# Fitting a helical minibinder to FlgN

How can a small protein cover a long surface where greasy side chains lie among charged and polar ones? It must shield the former from water without leaving the latter short of partners. The target here is the flagellar biosynthesis protein FlgN from Eubacteriales, possibly a single domain of it, and the binder has 81 residues in two helices.

Target sequence: MESLFLELKNALEKQMQTMKQLLYTAREHNRALRQLDINLLNSTLKKEEELAATLSRQDQARKNTTSGLAEKLGLPDDVSLSQFTDTAPSGIIGELNAIRESMKSMALELDEINALNESLTKQAMRVNEMILRIFTQTGKAYSPAGKKVEEPLKLSLLDKKV

Starting binder: MKKFIKEKKKAKKEFVESLKKLFEKYIETLNNTNLSDEEKKIVKKYFKELVKQTYPQFKLQMSILEIELLRYIAREILENI

All structures and effects on binding described here come from computed models of the complex, not from measurements. Mutations are always in the binder, and each variant is compared with the parent, the best design so far.

## 1. E14D, T54I and L78I

What do these mutations do, given that the binder's E14 has no steady partner, T54 meets target L153, and L78 meets target K104, A107 and L108?

They are predicted to be tolerated, and the parent stays. The binder's D14 grazes target L157, I54 meets target L155, and I78 keeps target A107 and L108. Either aliphatic shape seems adequate at 78.

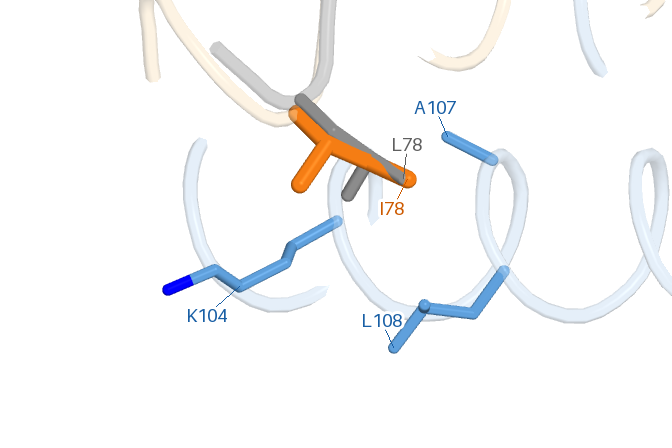
L78I, with the old side chain gray, the new one orange and target K104, A107 and L108 blue. The close-ups each come from a single predicted structure, whose polar contacts are dashed; the discussion ignores those that don't recur across predictions.

## 2. E14V and R71P

The binder's R71 forms salt bridges with target D111 and E118 and touches N114 and A115. What happens with proline there and valine at 14?

The pair is predicted to be severely damaging, and no reliable binding arrangement emerges. Proline lacks the backbone hydrogen that a helix needs, so it probably disrupts the main binding helix.

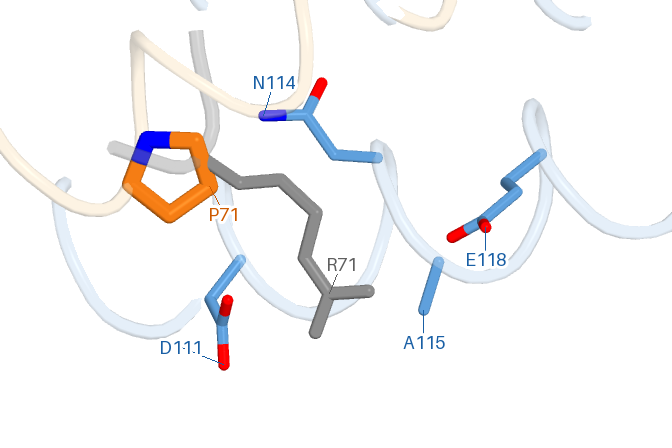
R71P beside target D111, N114, A115 and E118.

## 3. K21R, L60R and S63R

The binder's L60 rests against target T121, A124 and M125, S63 hydrogen-bonds to target H29 and T121, and K21 has no steady partner. How does arginine fare at all three?

Binding is predicted to diminish sharply. The binder shifts and loses target I38. Its R60 keeps the same neighbours, while R63 trades the hydrogen bonds for contact with target L41 and L45. Long, charged side chains may crowd this central stretch.

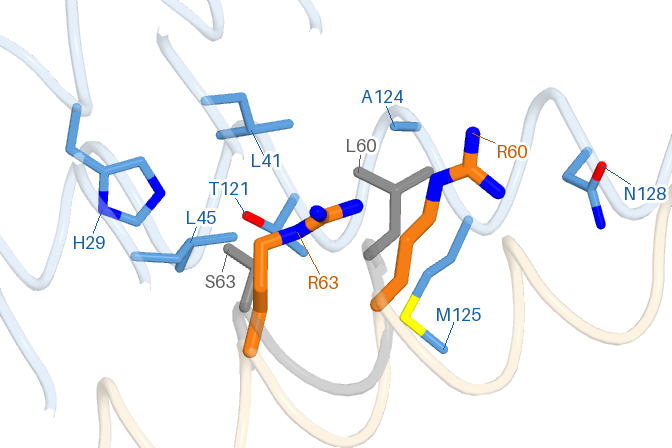
L60R and S63R among target H29, L41, L45, T121, A124 and M125.

## 4. R71Q, R75K and E76Q

The binder's R71 and R75 both pair with target D111, and R71 also with target E118. What if both change, along with the uninvolved binder residue E76?

The set is predicted to be harmless but brings no gain. The binder's Q71 touches target N114 and hydrogen-bonds to E118, while positions 75 and 76 make no lasting contact. The salt bridges to target D111 appear dispensable.

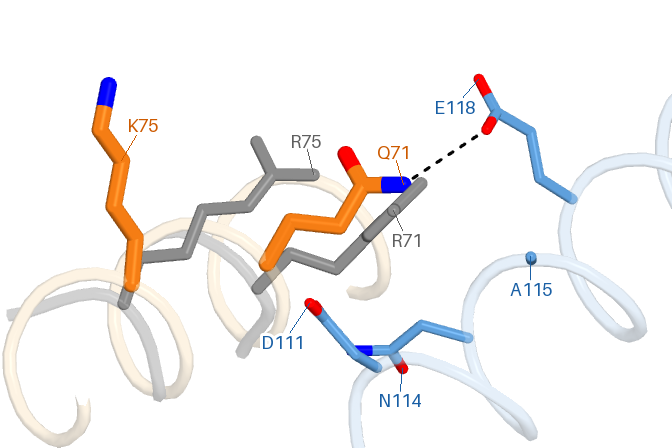
R71Q and R75K near target D111, N114, A115 and E118.

## 5. F15M and E66D

The binder's E66 lies along target L45, E48 and E49, hydrogen-bonding to the backbone of the last. What follows from shortening it and replacing the binder's F15, which has no steady contact?

This is predicted to be harmful. The binder moves, its D66 reaches only target L45, and its K8 loses a salt bridge with target E49. Lost reach may be responsible, though F15M could also alter the binder's own packing.

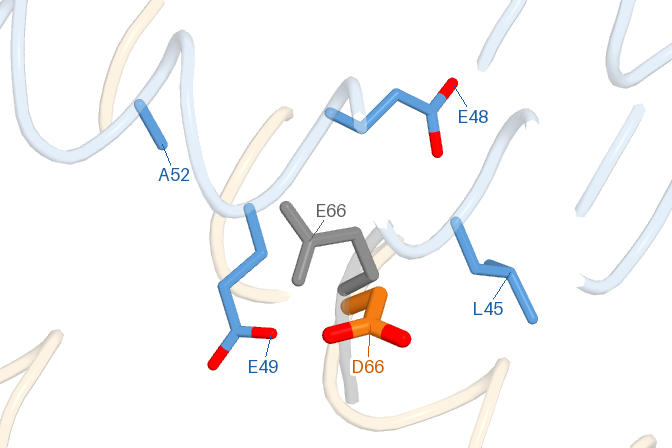
E66D beside target L45, E48, E49 and A52.

## 6. M62S and N80L

What comes of replacing the binder's M62, which grazes target L45, and its N80, which shares a backbone hydrogen bond with target L81?

The mutations are predicted to diminish binding. The binder's S62 still grazes target L45, and L80 keeps the bond and adds target R62. However, the binder shifts and its I73 and I77 leave target L55, a loss that may outweigh the additions.

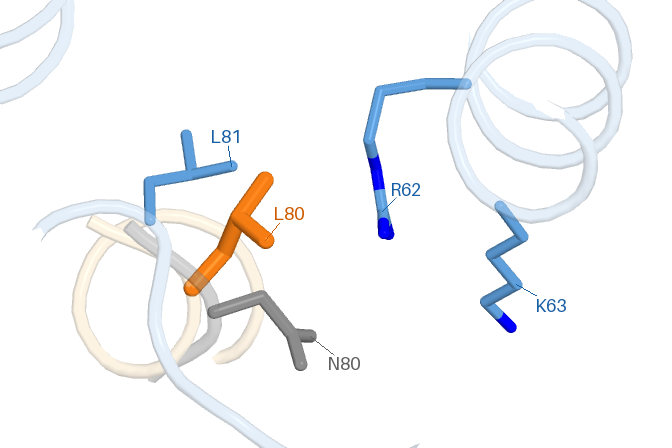
N80L near target R62, K63 and L81.

## 7. E14Y and I64Q

The binder's I64 sits against target T121 and K122. How does glutamine do there, with tyrosine at the unengaged position 14?

The prediction is that both are tolerated, without advantage. The binder's Q64 hydrogen-bonds to target E118, perhaps making up for the lost packing, and Y14 only brushes target S156.

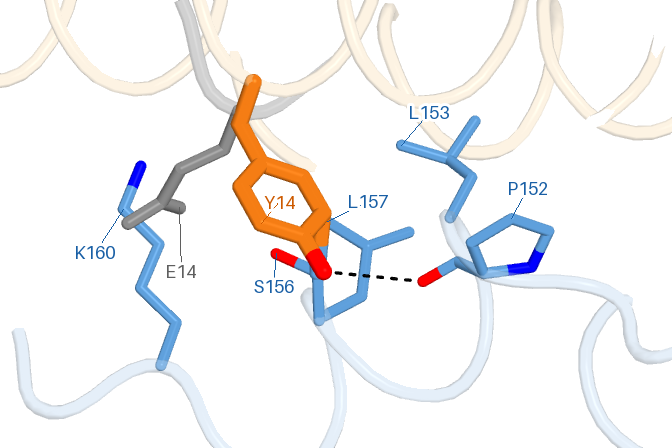
E14Y near target L153, S156 and L157.

## 8. F15M, L65Q and R71N

Of these binder positions, only 71 has steady partners, including target D111 and E118. What is the combined effect?

It is predicted to be damaging. The binder repositions, and its N71 hydrogen-bonds to target N114 but reaches neither acid. Asparagine may be too short, although F15M, shared with variant 5, is also a suspect.

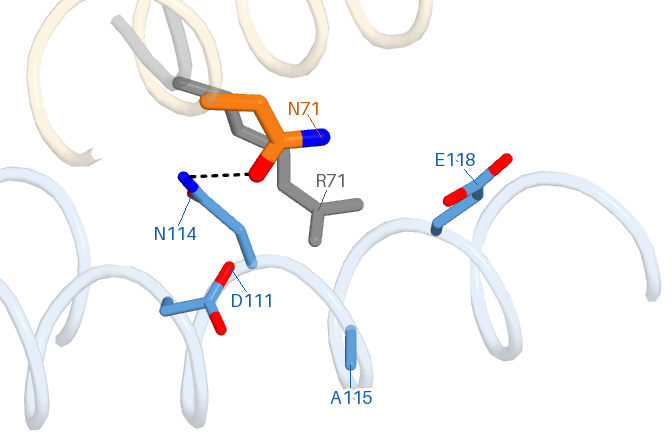
R71N beside target D111, N114, A115 and E118.

## 9. I42Y, E49I and I64D

The binder's I42 touches target Y142, its E49 touches target F135, and its I64 touches target T121 and K122. What happens when all three change?

Predicted binding diminishes. In a shifted complex, the binder's Y42 hardly reaches target Y142, while I49 keeps target F135. Its D64 pairs with target K122 but sits near E118, so repulsion may impose a cost that neutral glutamine avoids.

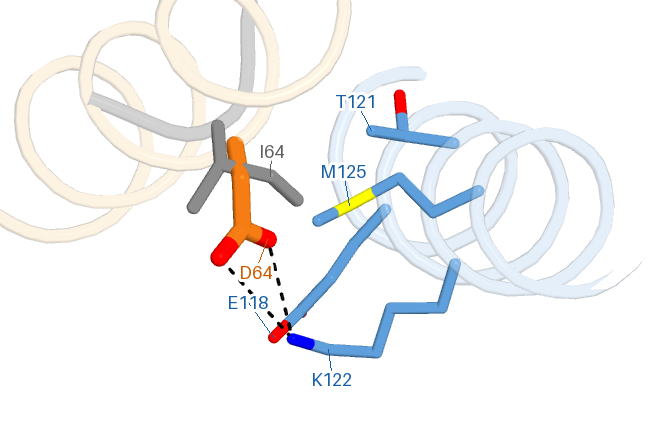
I64D among target E118, T121, K122 and M125.

## 10. T29S, K59I and E66M

The binder's T29 grazes target S143, K59 hydrogen-bonds to target N42, and E66 lies along target L45, E48 and E49. What does this less charged combination do?

It is predicted to be harmless, leaving the parent in place. The binder's S29 has no steady contact, I59 meets target I38, L41 and N42, and M66 keeps the glutamate's packing partners. This suggests that reach matters more than charge at 66.

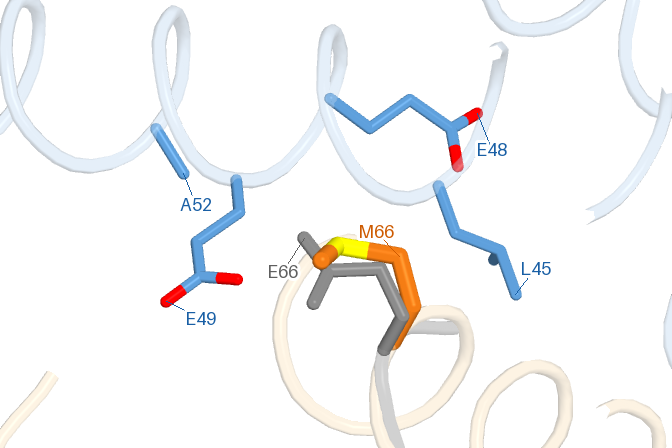
E66M beside target L45, E48, E49 and A52.

## 11. E14D, I67Y and I77F

The binder's I67 nestles among target H29, N114, N117 and E118, and I77 meets target M19 and L55. How do aromatic rings fare there, alongside E14D?

They are predicted to be very harmful, and the binder cannot be placed with confidence. Since E14D is tolerated in variant 1, one or both rings are probably too bulky.

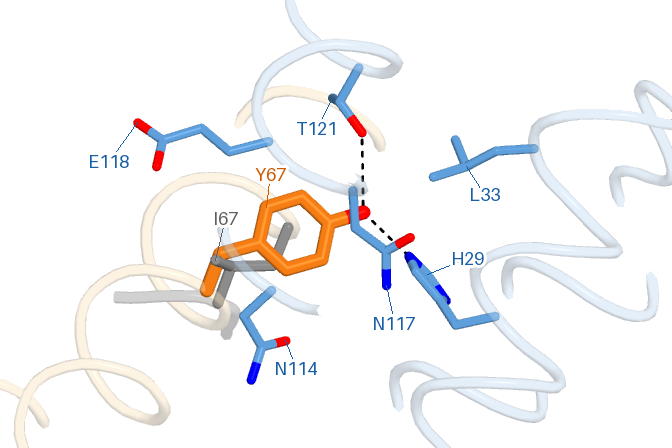
I67Y among target H29, N114, N117 and E118.

## 12. Q57R and R71M

The binder's Q57 hydrogen-bonds to target N128 and touches L132. What if it becomes arginine while the salt-bridging residue at 71 becomes methionine?

The exchange is predicted to be tolerated, and is not kept. The binder shifts, its R57 only skims the old partners, and M71 leans on target N114. A new hydrogen bond from the binder's Q53 to target N128 may compensate.

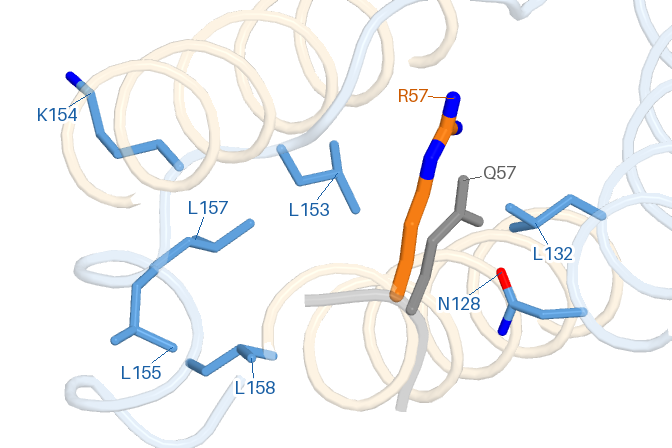
Q57R near target N128 and L132.

## 13. I42F and Y46N

The binder's I42 touches target Y142, and its Y46 covers target F135, T138 and Y142. What results from adding one ring and removing the other?

The pair is predicted to boost binding, and this variant becomes the parent. The binder's F42 contacts target T138 and Y142, while N46 hydrogen-bonds to the backbone of target F135 and still touches F135 and T138. The likely benefit is a new polar bond with aromatic contact retained, but neither mutation is tested alone.

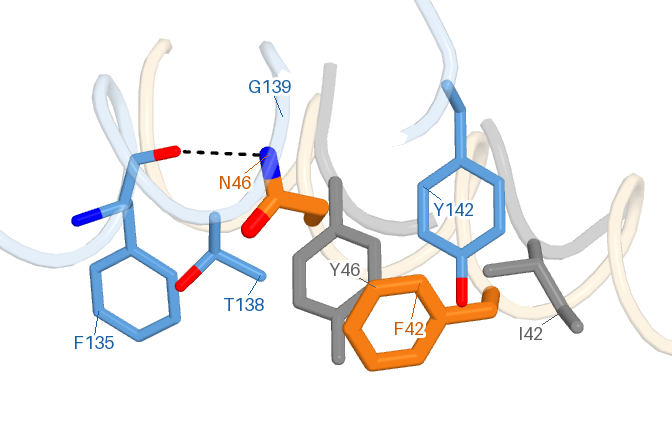
Y46N and I42F beside target F135, T138, G139 and Y142.

## 14. Q57Y and L70S

In the new parent, Q57 hydrogen-bonds to target N128 and touches L132 and L158, while the binder's L70 meets target L22, E48 and N114. How do tyrosine and serine compare?

Together they are predicted to be harmful. The binder's Y57 lies against target M125, N128 and L132 without the hydrogen bond, and S70 swaps its packing for a hydrogen bond to target N114. Either loss could contribute.

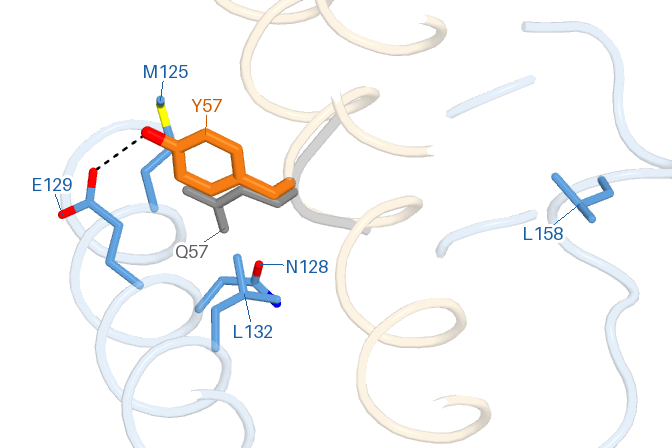
Q57Y among target M125, N128, E129 and L132.

## 15. E49D, S63N and E66I

The binder's E49 touches target F135, S63 bonds to target H29 and T121, and E66 lies along target L45, E48 and E49. What do these replacements bring?

They are predicted to diminish binding greatly. The binder's D49 and I66 keep their packing partners, though I66 cannot bond to the target backbone. Its N63 keeps target H29, loses T121 and meets L41 and L45. The resemblance to variant 3 suggests that 63 needs to stay small.

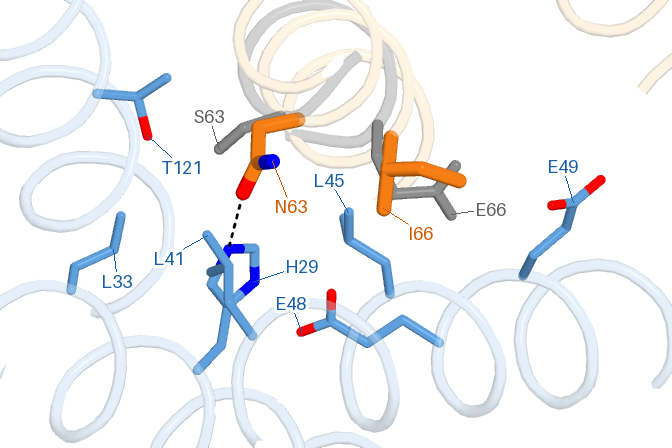
S63N and E66I among target H29, L41, L45, E48, E49 and T121.

## 16. P56I, L70N and R71K

The binder's P56 touches target I38, L70 meets target L22, E48 and N114, and R71 pairs with target D111 and E118. Where does changing them lead?

The combination is predicted to be advantageous and is carried forward as the parent. The binder's I56 spans target I38 and N128, K71 keeps the salt bridge to target E118, and N70 makes only faint contact. Removing a mid-helix proline may steady the helix while adding packing, though the credit cannot be divided.

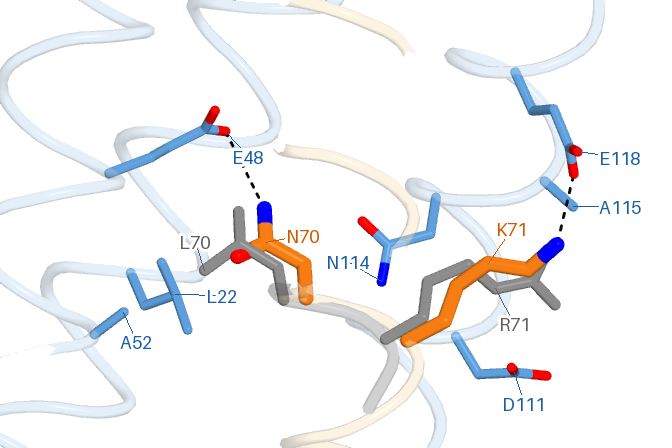
L70N and R71K near target L22, E48, D111, N114 and E118.

## 17. Q53L and K59I

The binder's Q53 contacts target N128, I131 and L132, and its K59 touches target I38 and hydrogen-bonds to N42. What if both turn hydrophobic?

This is predicted to be harmless, and the parent stands. The binder's L53 keeps its backbone hydrogen bond to target N128 and reaches F135, while the binder's I59 meets target L41 and N42. Both positions seem to accept polar or nonpolar side chains.

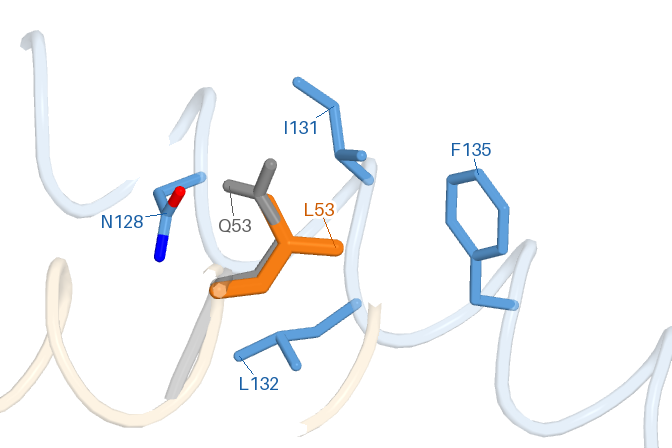
Q53L beside target N128, I131, L132 and F135.

## 18. L35I, F42L and L60K

The binder's L35 and F42 both touch target Y142, and its L60 rests on target T121, A124 and M125. How does the complex respond to these mutations?

They are predicted to be damaging. The binder's I35 and K60 keep their neighbours, but L42 hardly reaches target Y142, and the binder's S63 loses its bond to target T121. The missing ring, a charge on a largely nonpolar patch, or both may be responsible.

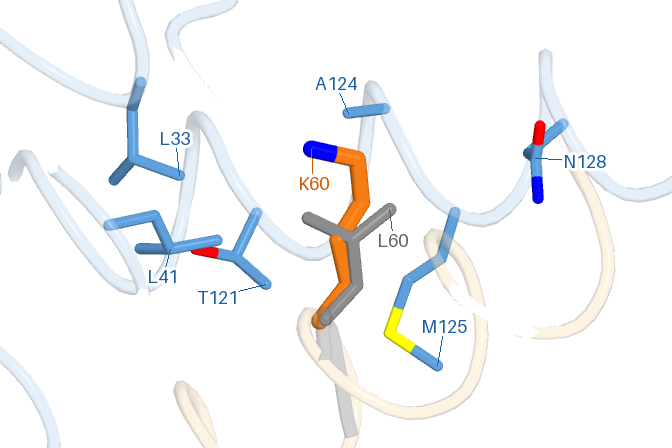
L60K among target T121, A124 and M125.

## What does this target want from a binder?

The best design is variant 16, which carries I42F, Y46N, P56I, L70N and R71K. Together these are predicted to be highly advantageous over the start, with a confidently modelled interface.

Final binder: MKKFIKEKKKAKKEFVESLKKLFEKYIETLNNTNLSDEEKKFVKKNFKELVKQTYIQFKLQMSILEIELNKYIAREILENI

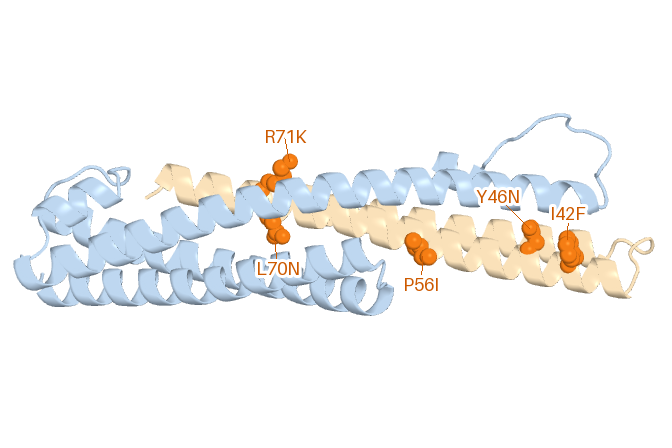
The final complex, with the target pale blue, the binder pale orange and side chains that differ from the start as orange spheres.

The predictions favor a long second helix that carries most of the interface, although grouped mutations make each positional lesson an inference. At its centre they favor leucine at 60 against target T121, A124 and M125, and serine at 63 bonding to target H29 and T121. Isoleucine suits 67 and 77, and 66 appears to need the reach of glutamate or methionine.

Earlier in that helix, the models prefer phenylalanine at 42 against target Y142, paired with asparagine at 46 for the backbone of target F135. Isoleucine at 56 links target I38 and N128. Binder positions 53, 59 and 71 accept varied chemistry, and salt bridges to target D111 seem optional.

The predictions argue against proline within this helix, positive charge at 60, larger residues at 63, aspartate at 64 or 66, and aromatic rings placed together at 67 and 77.